The starting design is an 83-residue helical minibinder that lays its first and third helices against a C40 family peptidase from Clostridium.

Target sequence (possibly a single domain): MTSDNIIAYASGFLGTRYVWGGTSPDPGFDCSGFVQYVYEHFGVHIGRTTYDQIKDGTEVSLDKLKPGDLVFFGTKQDPHHVGMYIGFGAYIHAPHTGDFIKVSPLNRSDYLTARRVM

Starting binder sequence: GEEEMDEETLEEMLDWLKERVDEIKEYVSKRGGGVSERVIRLLKEFIDLMKRVDSDGVTLEQVKELLKLFVRLYFAIKEEEEQ

Co-folded model of the target and the binder:
Amino acid sequence: MTSDNIIAYASGFLGTRYVWGGTSPDPGFDCSGFVQYVYEHFGVHIGRTTYDQIKDGTEVSLDKLKPGDLVFFGTKQDPHHVGMYIGFGAYIHAPHTGDFIKVSPLNRSDYLTARRVM
Amino acid sequence: GEEEMDEETLEEMLDWLKERVDEIKEYVSKRGGGVSERVIRLLKEFIDLMKRVDSDGVTLEQVKELLKLFVRLYFAIKEEEEQ
Repeated sequence: MTSDNIIAYASGFLGTRYVWGGTSPDPGFDCSGFVQYVYEHFGVHIGRTTYDQIKDGTEVSLDKLKPGDLVFFGTKQDPHHVGMYIGFGAYIHAPHTGDFIKVSPLNRSDYLTARRVM
Repeated sequence: GEEEMDEETLEEMLDWLKERVDEIKEYVSKRGGGVSERVIRLLKEFIDLMKRVDSDGVTLEQVKELLKLFVRLYFAIKEEEEQ
């Protein structure tokens, strides 16, 4: 199944450094650059920034999330973070400067929306 | 540290994965003979790797492999639920 391949590929980047403005594994990724890079590998083209990506694909309600869906955090005026849902209430993401790509629980109070781009 | 993912973060991800294996064990227990050989095989592989991680300590490469197995197991279960 295509979604399991996408998540398996994304998992290979665990431990890669967060780099503001980053779009590649060397020197590292920012949040939107990471998910863009992963999807680009599979021929799926999404925007560069969270502001663009929140408009890509089709909106998905929280109760219908599937692995591969992009999850967004912030406000409608400032969607400042994005990650990729991997199932069971967790997502993989490049979190912030000083940190590394990791898996986190999807329990943030600033959860905004999700998009399915495949 | 600042140059590589610290052990605390690896342990947090490992703990998350341990909770996932417990949930899947319960799923399999409830369904008994209604679970495919593929789901059972993937679960055994996941548990075997988890046991080696517990005895050897956690590394980034082990967490990557566990996540890949978890994803495969998840999709195998979802496919069966659709049958």

All structures and binding effects described here are computed, and none has been measured.

On binder helix 1, Met13 rests against target Lys102 and Val103, while Trp16 and Arg20 cover target Ile86, Phe88 and Ala90. Helix 3 runs from Leu60, beside target Leu14 and Gly15, to Phe75, beside target Ser3, Asp4 and Pro67. The binder's N-terminal loop adds Met5, which lies on target Phe100 and Lys102. Each variant is made from the best design so far, called the parent, and compared with it. Every swap is in the binder.

## Glu4 and Lys68

What happens when Glu4→Val is combined with Lys68→Tyr?

The variant ranks about the same, so the parent stays. In the loop, valine only grazes target Phe100, as glutamate does. On helix 3, tyrosine takes over lysine's contact with target Ala8. Neither new side chain finds an additional partner.

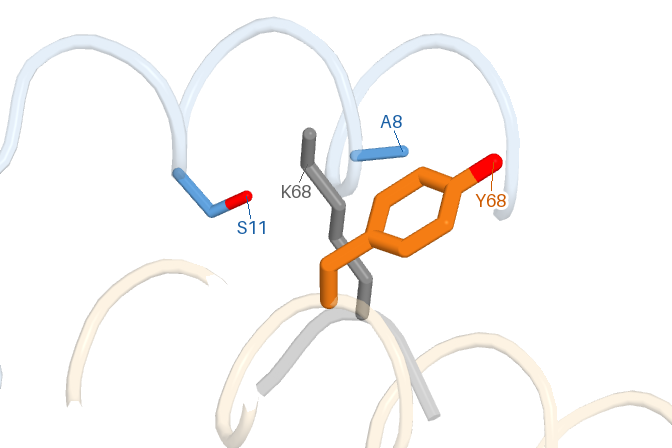
Lys68→Tyr beside target Ala8 and Ser11, with the old side chain gray, the new one orange and target residues blue. The close-ups each come from a single predicted structure, whose polar contacts are dashed; the description keeps to bonds found in a majority of the models.

## Met13 and Arg20

How does the design respond to Met13→Glu with Arg20→Gln, both on helix 1?

It is a far poorer predicted binder, and both swaps are dropped. In the parent, Met13 touches target Lys102 and Val103 and Arg20 lies against target Phe88, but the variant cannot be placed reliably. Burying a charge against target Val103 may be costly, although the effects of the two swaps cannot be separated.

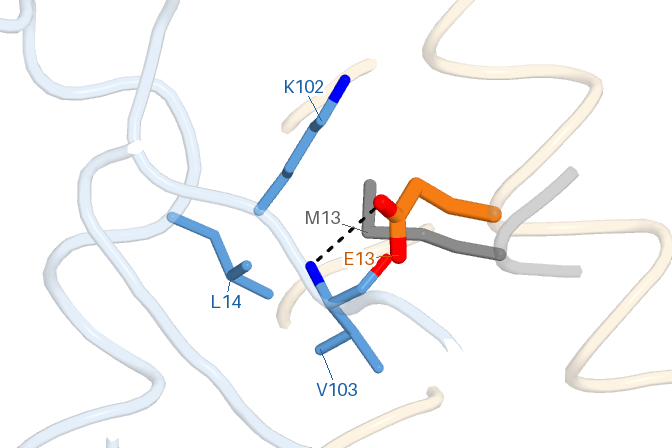
Met13→Glu with target Leu14, Lys102 and Val103.

## Glu3

Does Glu3→Ser, in the N-terminal loop, change the prediction?

The ranking hardly moves, and the parent is retained. Either side chain merely brushes target Arg17 and Phe100, which suggests that glutamate's charge contributes little despite the nearby arginine.

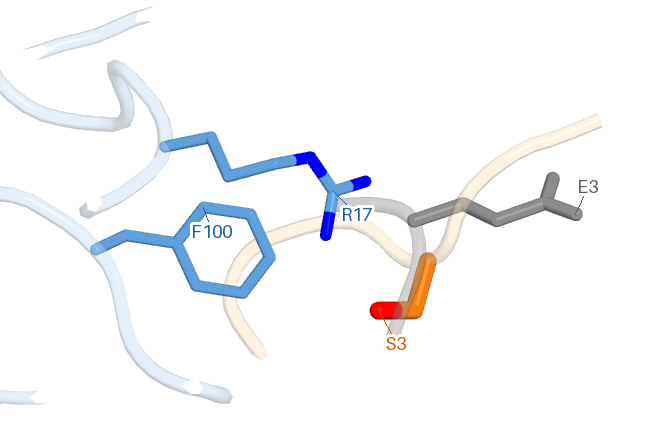
Glu3→Ser near target Arg17 and Phe100.

## Phe75

What does Phe75→Ile do near the end of helix 3?

It comes out about level in the prediction and is not adopted. Isoleucine keeps the contacts with target Asp4 and Pro67 while losing the one with Ser3. An aromatic ring appears to be dispensable here.

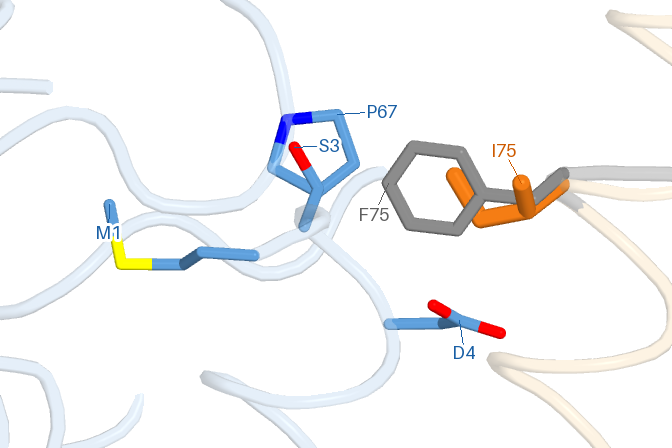
Phe75→Ile with target Ser3, Asp4 and Pro67.

## Glu3 and Phe70

What follows from pairing Glu3→Gly with Phe70→Tyr?

The pair is computed to be roughly neutral, leaving the parent in place. Glycine gives up faint contacts with target Arg17 and Phe100. On helix 3, tyrosine keeps a ring against target Phe88 and adds a hydrogen bond to the backbone of target Ile86. That bond may only repay the cost of taking polar groups out of water.

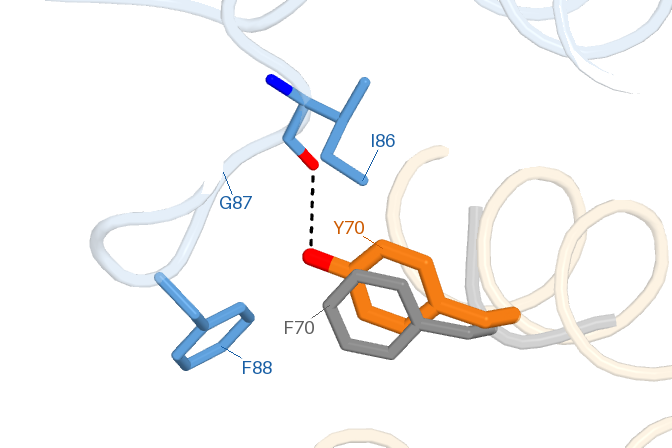
Phe70→Tyr beside target Ile86, Gly87 and Phe88.

## Met13

How does Met13→Gly, which removes the side chain, compare with the parent?

It ranks far worse and is discarded. With methionine no longer against target Lys102 and Val103, no dependable binding arrangement emerges. Glycine probably leaves a gap at the interface, and its flexibility may also loosen helix 1.

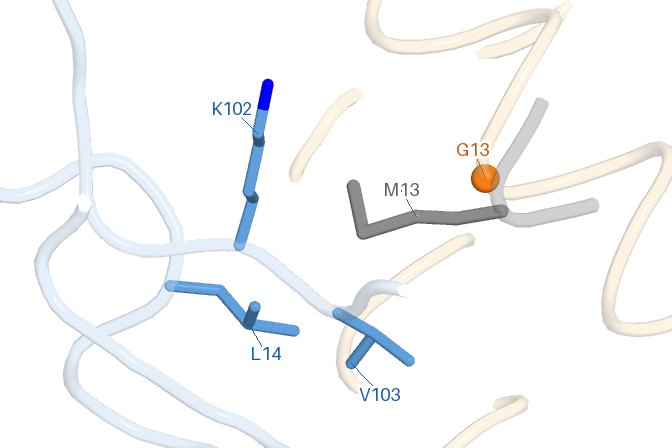
Met13→Gly with target Leu14, Lys102 and Val103.

## Lys64

What is the effect of reversing a charge on helix 3 with Lys64→Asp?

The variant underperforms badly in silico, so lysine stays. Lys64 lies along target Gly12 and Leu14 and hydrogen-bonds to the Gly12 backbone, whereas the variant's position on the target is uncertain. Aspartate is much shorter and cannot donate a hydrogen bond to a backbone carbonyl, so it probably fills neither role.

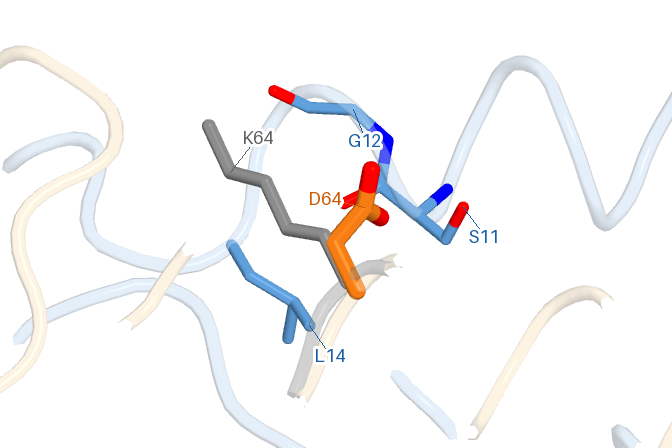
Lys64→Asp, laid onto the parent's pose, with target Ser11, Gly12 and Leu14.

## Met5

How does the design fare with Met5→Glu in the N-terminal loop?

It comes out far behind in the prediction and is set aside. Methionine rests on target Phe100 and Lys102, while the glutamate variant has no convincing placement. Although that lysine offers an opposite charge, nonpolar contact with its stem and the phenylalanine ring may matter more.

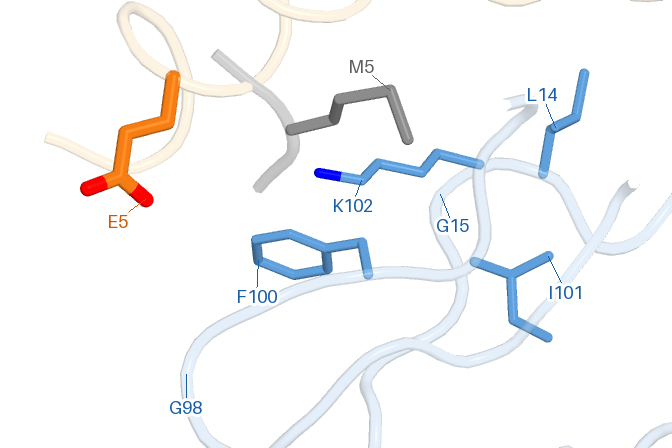
Met5→Glu, laid onto the parent's pose, near target Gly15, Phe100 and Lys102.

## Met5 again

What about a positive charge at the same position, Met5→Arg?

This swap is computed to be strongly unfavorable, and methionine remains. Again, no trustworthy complex replaces the one in which Met5 meets target Phe100 and Lys102. Since both charges fare badly, the likely preference is for an uncharged, hydrophobic side chain, even in a loop.

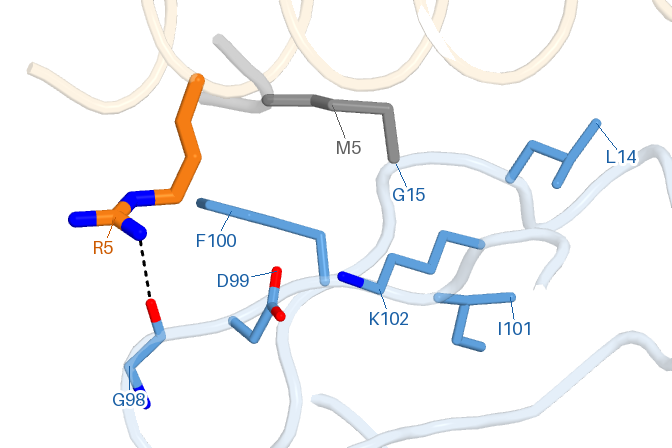
Met5→Arg near target Gly15, Phe100 and Lys102.

## Glu23

Where does Glu23→Pro, within helix 1, leave the design?

It ranks worse, and the parent stands. Glutamate's light touch on target Phe88 disappears, although binder Arg20 gains a hydrogen bond to that residue's backbone. Proline lacks the amide hydrogen that a helix uses, so helical strain seems a likelier cause than the lost contact.

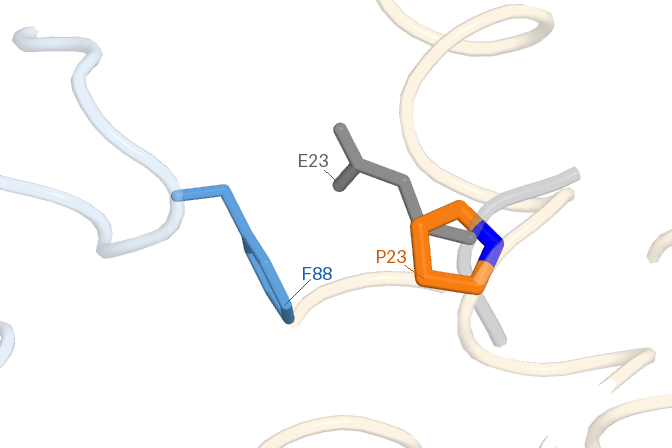
Glu23→Pro beside target Phe88.

## Met13 again

What does Met13→Gln do on helix 1?

The variant outperforms the parent in silico and replaces it. Glutamine preserves the packing against target Lys102 and Val103 and adds a hydrogen bond to the Val103 backbone. Elsewhere, binder Val63 now reaches target Leu14.

Glutamine has roughly methionine's reach but ends in a neutral amide, which appears to suit this target strand. By comparison, glycine offers no side chain to pack, and glutamate brings a charge with no side-chain donor.

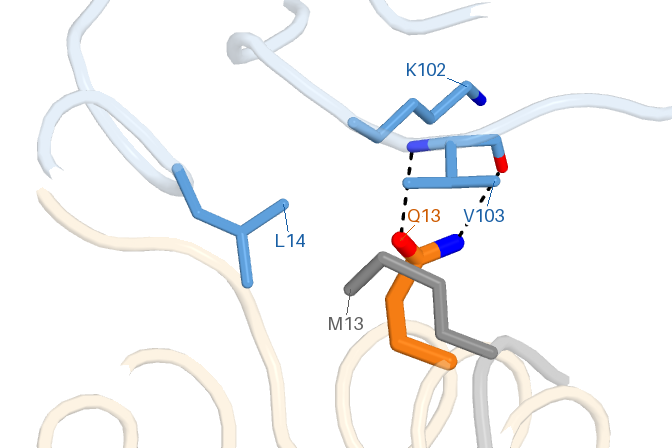
Met13→Gln with target Leu14, Lys102 and Val103.

## Phe75 again

With Gln13 in place, how does Phe75→Asn perform?

It is a poorer predicted binder, so this parent keeps phenylalanine. The ring spans target Ser3, Asp4, Ile7 and Pro67, whereas asparagine touches only Asp4, to which it hydrogen-bonds. Binder Met5 gains contact with target Gly15, and binder Lys68 with target Ala8. In this parent, those gains apparently do not make up for the lost packing.

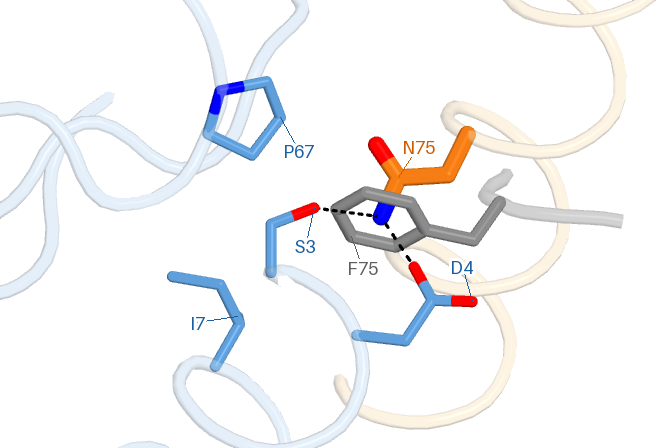
Phe75→Asn with target Ser3, Asp4, Ile7 and Pro67.

## Ile24 and Phe70

What results from shortening two side chains, with Ile24→Val and Phe70→Ala?

The variant comes out ahead in the prediction, and both swaps join Gln13 in the parent. Position 24 on helix 1 has no lasting target contact before or after, and Ala70 only skims target Phe88, where the ring used to pack. Binder Trp16 now meets target Phe88 and binder Met5 meets target Gly15, while binder Glu2 loses its backbone hydrogen bond to target Arg17.

Smaller side chains may let the helices settle differently around target Phe88, but neither swap can be credited alone.

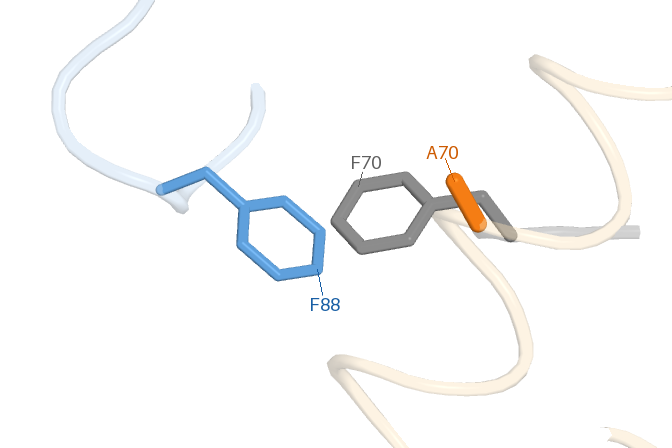
Phe70→Ala beside target Phe88.

## Gln13 and Leu60

How do Gln13→Glu and Leu60→Ile fare together?

They rank far worse, and neither is kept. In the parent, Gln13 packs against target Lys102 and Val103 and bonds to the latter's backbone, while Leu60 covers target Leu14 and Gly15. The variant yields no reliable complex. Suspicion falls on glutamate, as both variants with Glu13 fare badly, but each carries another swap, and isoleucine's branching could also disturb helix 3.

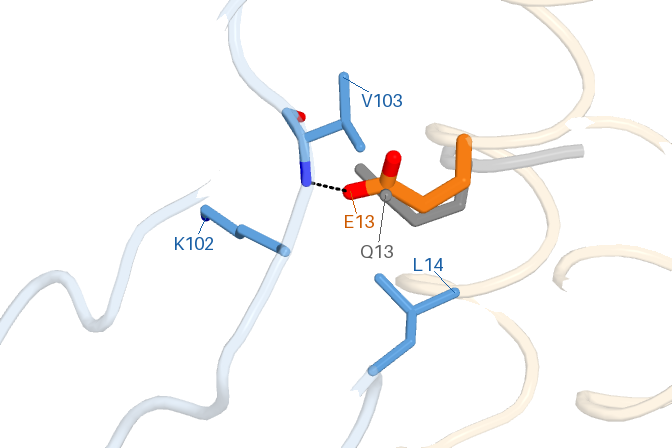
Gln13→Glu with target Leu14, Lys102 and Val103.

## Leu17

What is the effect of Leu17→Phe on helix 1?

It is computed to be unfavorable, so leucine stays. Neither residue holds a steady contact with the target. Binder Met5 gains target Lys102, and binder Leu67 replaces Val63 against target Leu14. These shifts do not explain the result, though the larger ring might crowd the binder's own core.

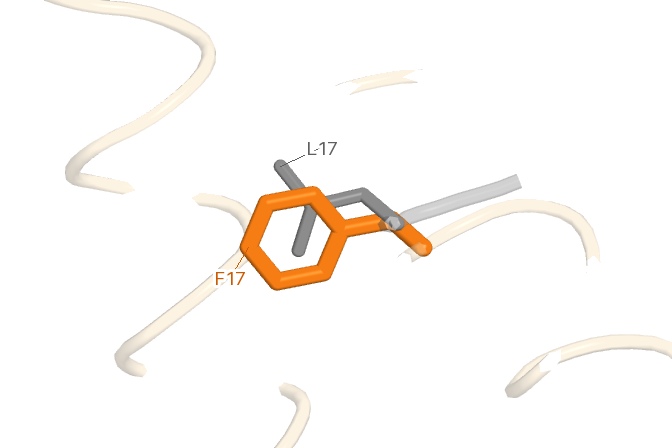
Leu17→Phe, with no target residue close enough to be drawn.

## Val71

How does helix 3 respond to Val71→Pro?

The variant falls far behind in the prediction and is dropped. Proline keeps valine's contact with target Ile7 and adds target Asp4. Binder Met5, Trp16 and Leu67 gain target Lys102, Ile86 and Leu14 respectively, while binder Leu60 loses target Gly15. These contacts hardly account for the drop, which more plausibly reflects proline distorting a helix central to the interface.

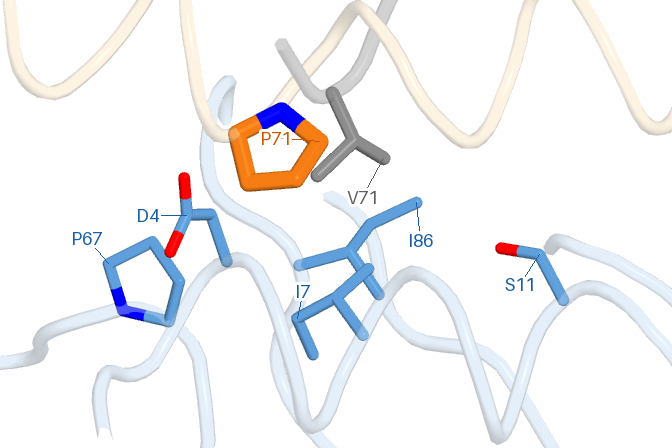
Val71→Pro near target Asp4, Ile7 and Ser11.

## Phe75 revisited

What does Phe75→Asn do now that the parent also carries Val24 and Ala70?

This time it ranks better, and the variant becomes the parent. The ring's packing against target Ser3, Asp4 and Pro67 gives way to hydrogen bonds with both Ser3 and Asp4. Arg38, on binder helix 2, forms a salt bridge with target Asp4. Binder Val24 reaches target Phe88 and binder Lys68 reaches target Ala8, although binder Leu60 loses target Gly15.

The two parents that receive this swap differ only at positions 24 and 70. Those changes may seat the binder so that asparagine can engage this polar patch more fully, which would explain how one swap gives opposite outcomes.

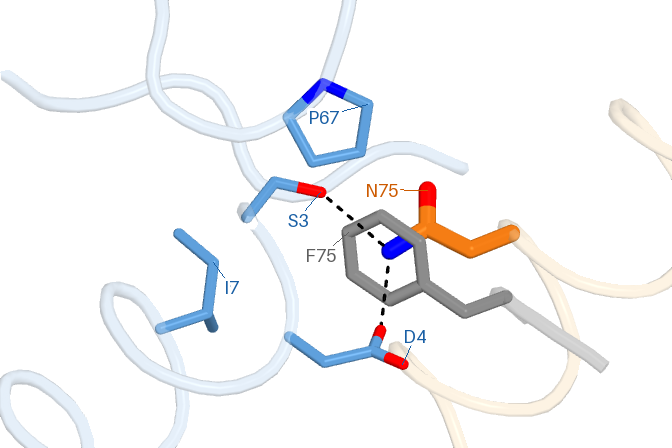
Phe75→Asn beside target Ser3, Asp4, Ile7 and Pro67.

## Glu3 revisited

What does Glu3→Gly do on its own?

It ranks about even with the parent and is not carried forward. Where glutamate just grazes target Gly15, glycine makes a backbone-to-backbone hydrogen bond with it. The backbone of binder Gly1 also bonds to target Asp26 and to the backbone of target Pro25. Ordering a flexible tail may cost about as much as these bonds return.

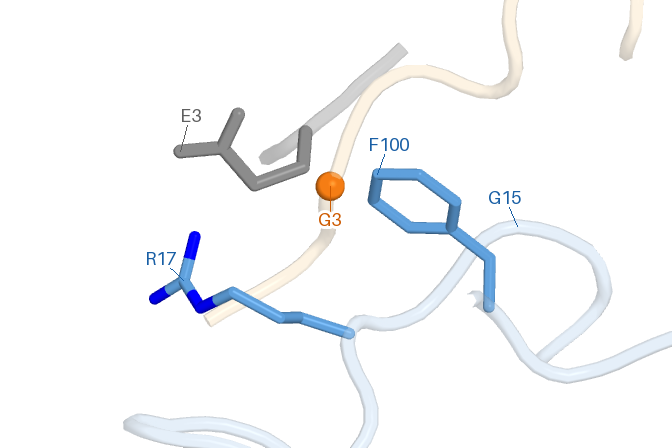
Glu3→Gly near target Gly15, Arg17 and Phe100.

## What the target wants

The best design carries Met13→Gln, Ile24→Val, Phe70→Ala and Phe75→Asn. It is a far better predicted binder than the starting design, and its interface is modelled with confidence.

Final binder sequence: GEEEMDEETLEEQLDWLKERVDEVKEYVSKRGGGVSERVIRLLKEFIDLMKRVDSDGVTLEQVKELLKLAVRLYNAIKEEEEQ

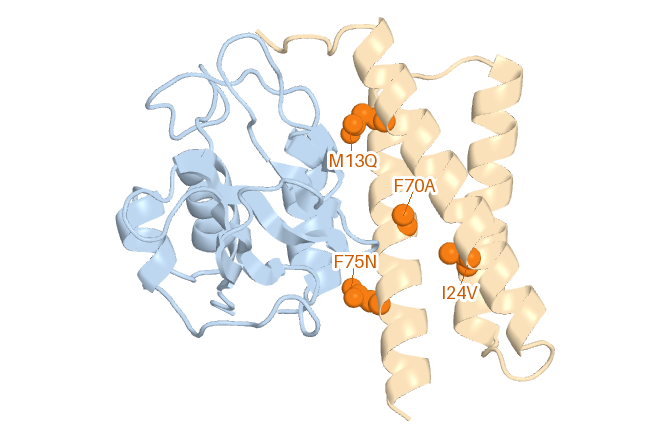
The final complex, with the target pale blue, the binder pale orange and side chains that differ from the start as orange spheres.

Toward the binder's N-terminus, the predictions favor hydrophobic methionine at position 5 and a long, neutral side chain at 13. Glutamine does best there among those tried, both packing against target Val103 and bonding to its backbone. Binder Trp16, Arg20, Val24 and Tyr74 gather around target Phe88, where the smaller Val24 and Ala70 are favored as a pair.

On helix 3, the predictions favor keeping Lys64, a long hydrogen-bond donor that reaches the backbone of target Gly12. Binder Leu60 and Val63 supply nonpolar contact with target Leu14, binder Leu67 with target Ser11 and Val103, and binder Val71 with target Ile7, though these positions are little explored. Asparagine at 75 suits target Ser3 and Asp4, with binder Arg38 alongside, but comes out ahead only once Val24 and Ala70 are present.

The predictions argue against a charge at binder position 5, glycine and probably glutamate at 13, phenylalanine at 17, aspartate at 64, and proline at helical positions 23 and 71. The swaps tried at loop positions 3 and 4 bring no clear computed benefit, even when they add hydrogen bonds.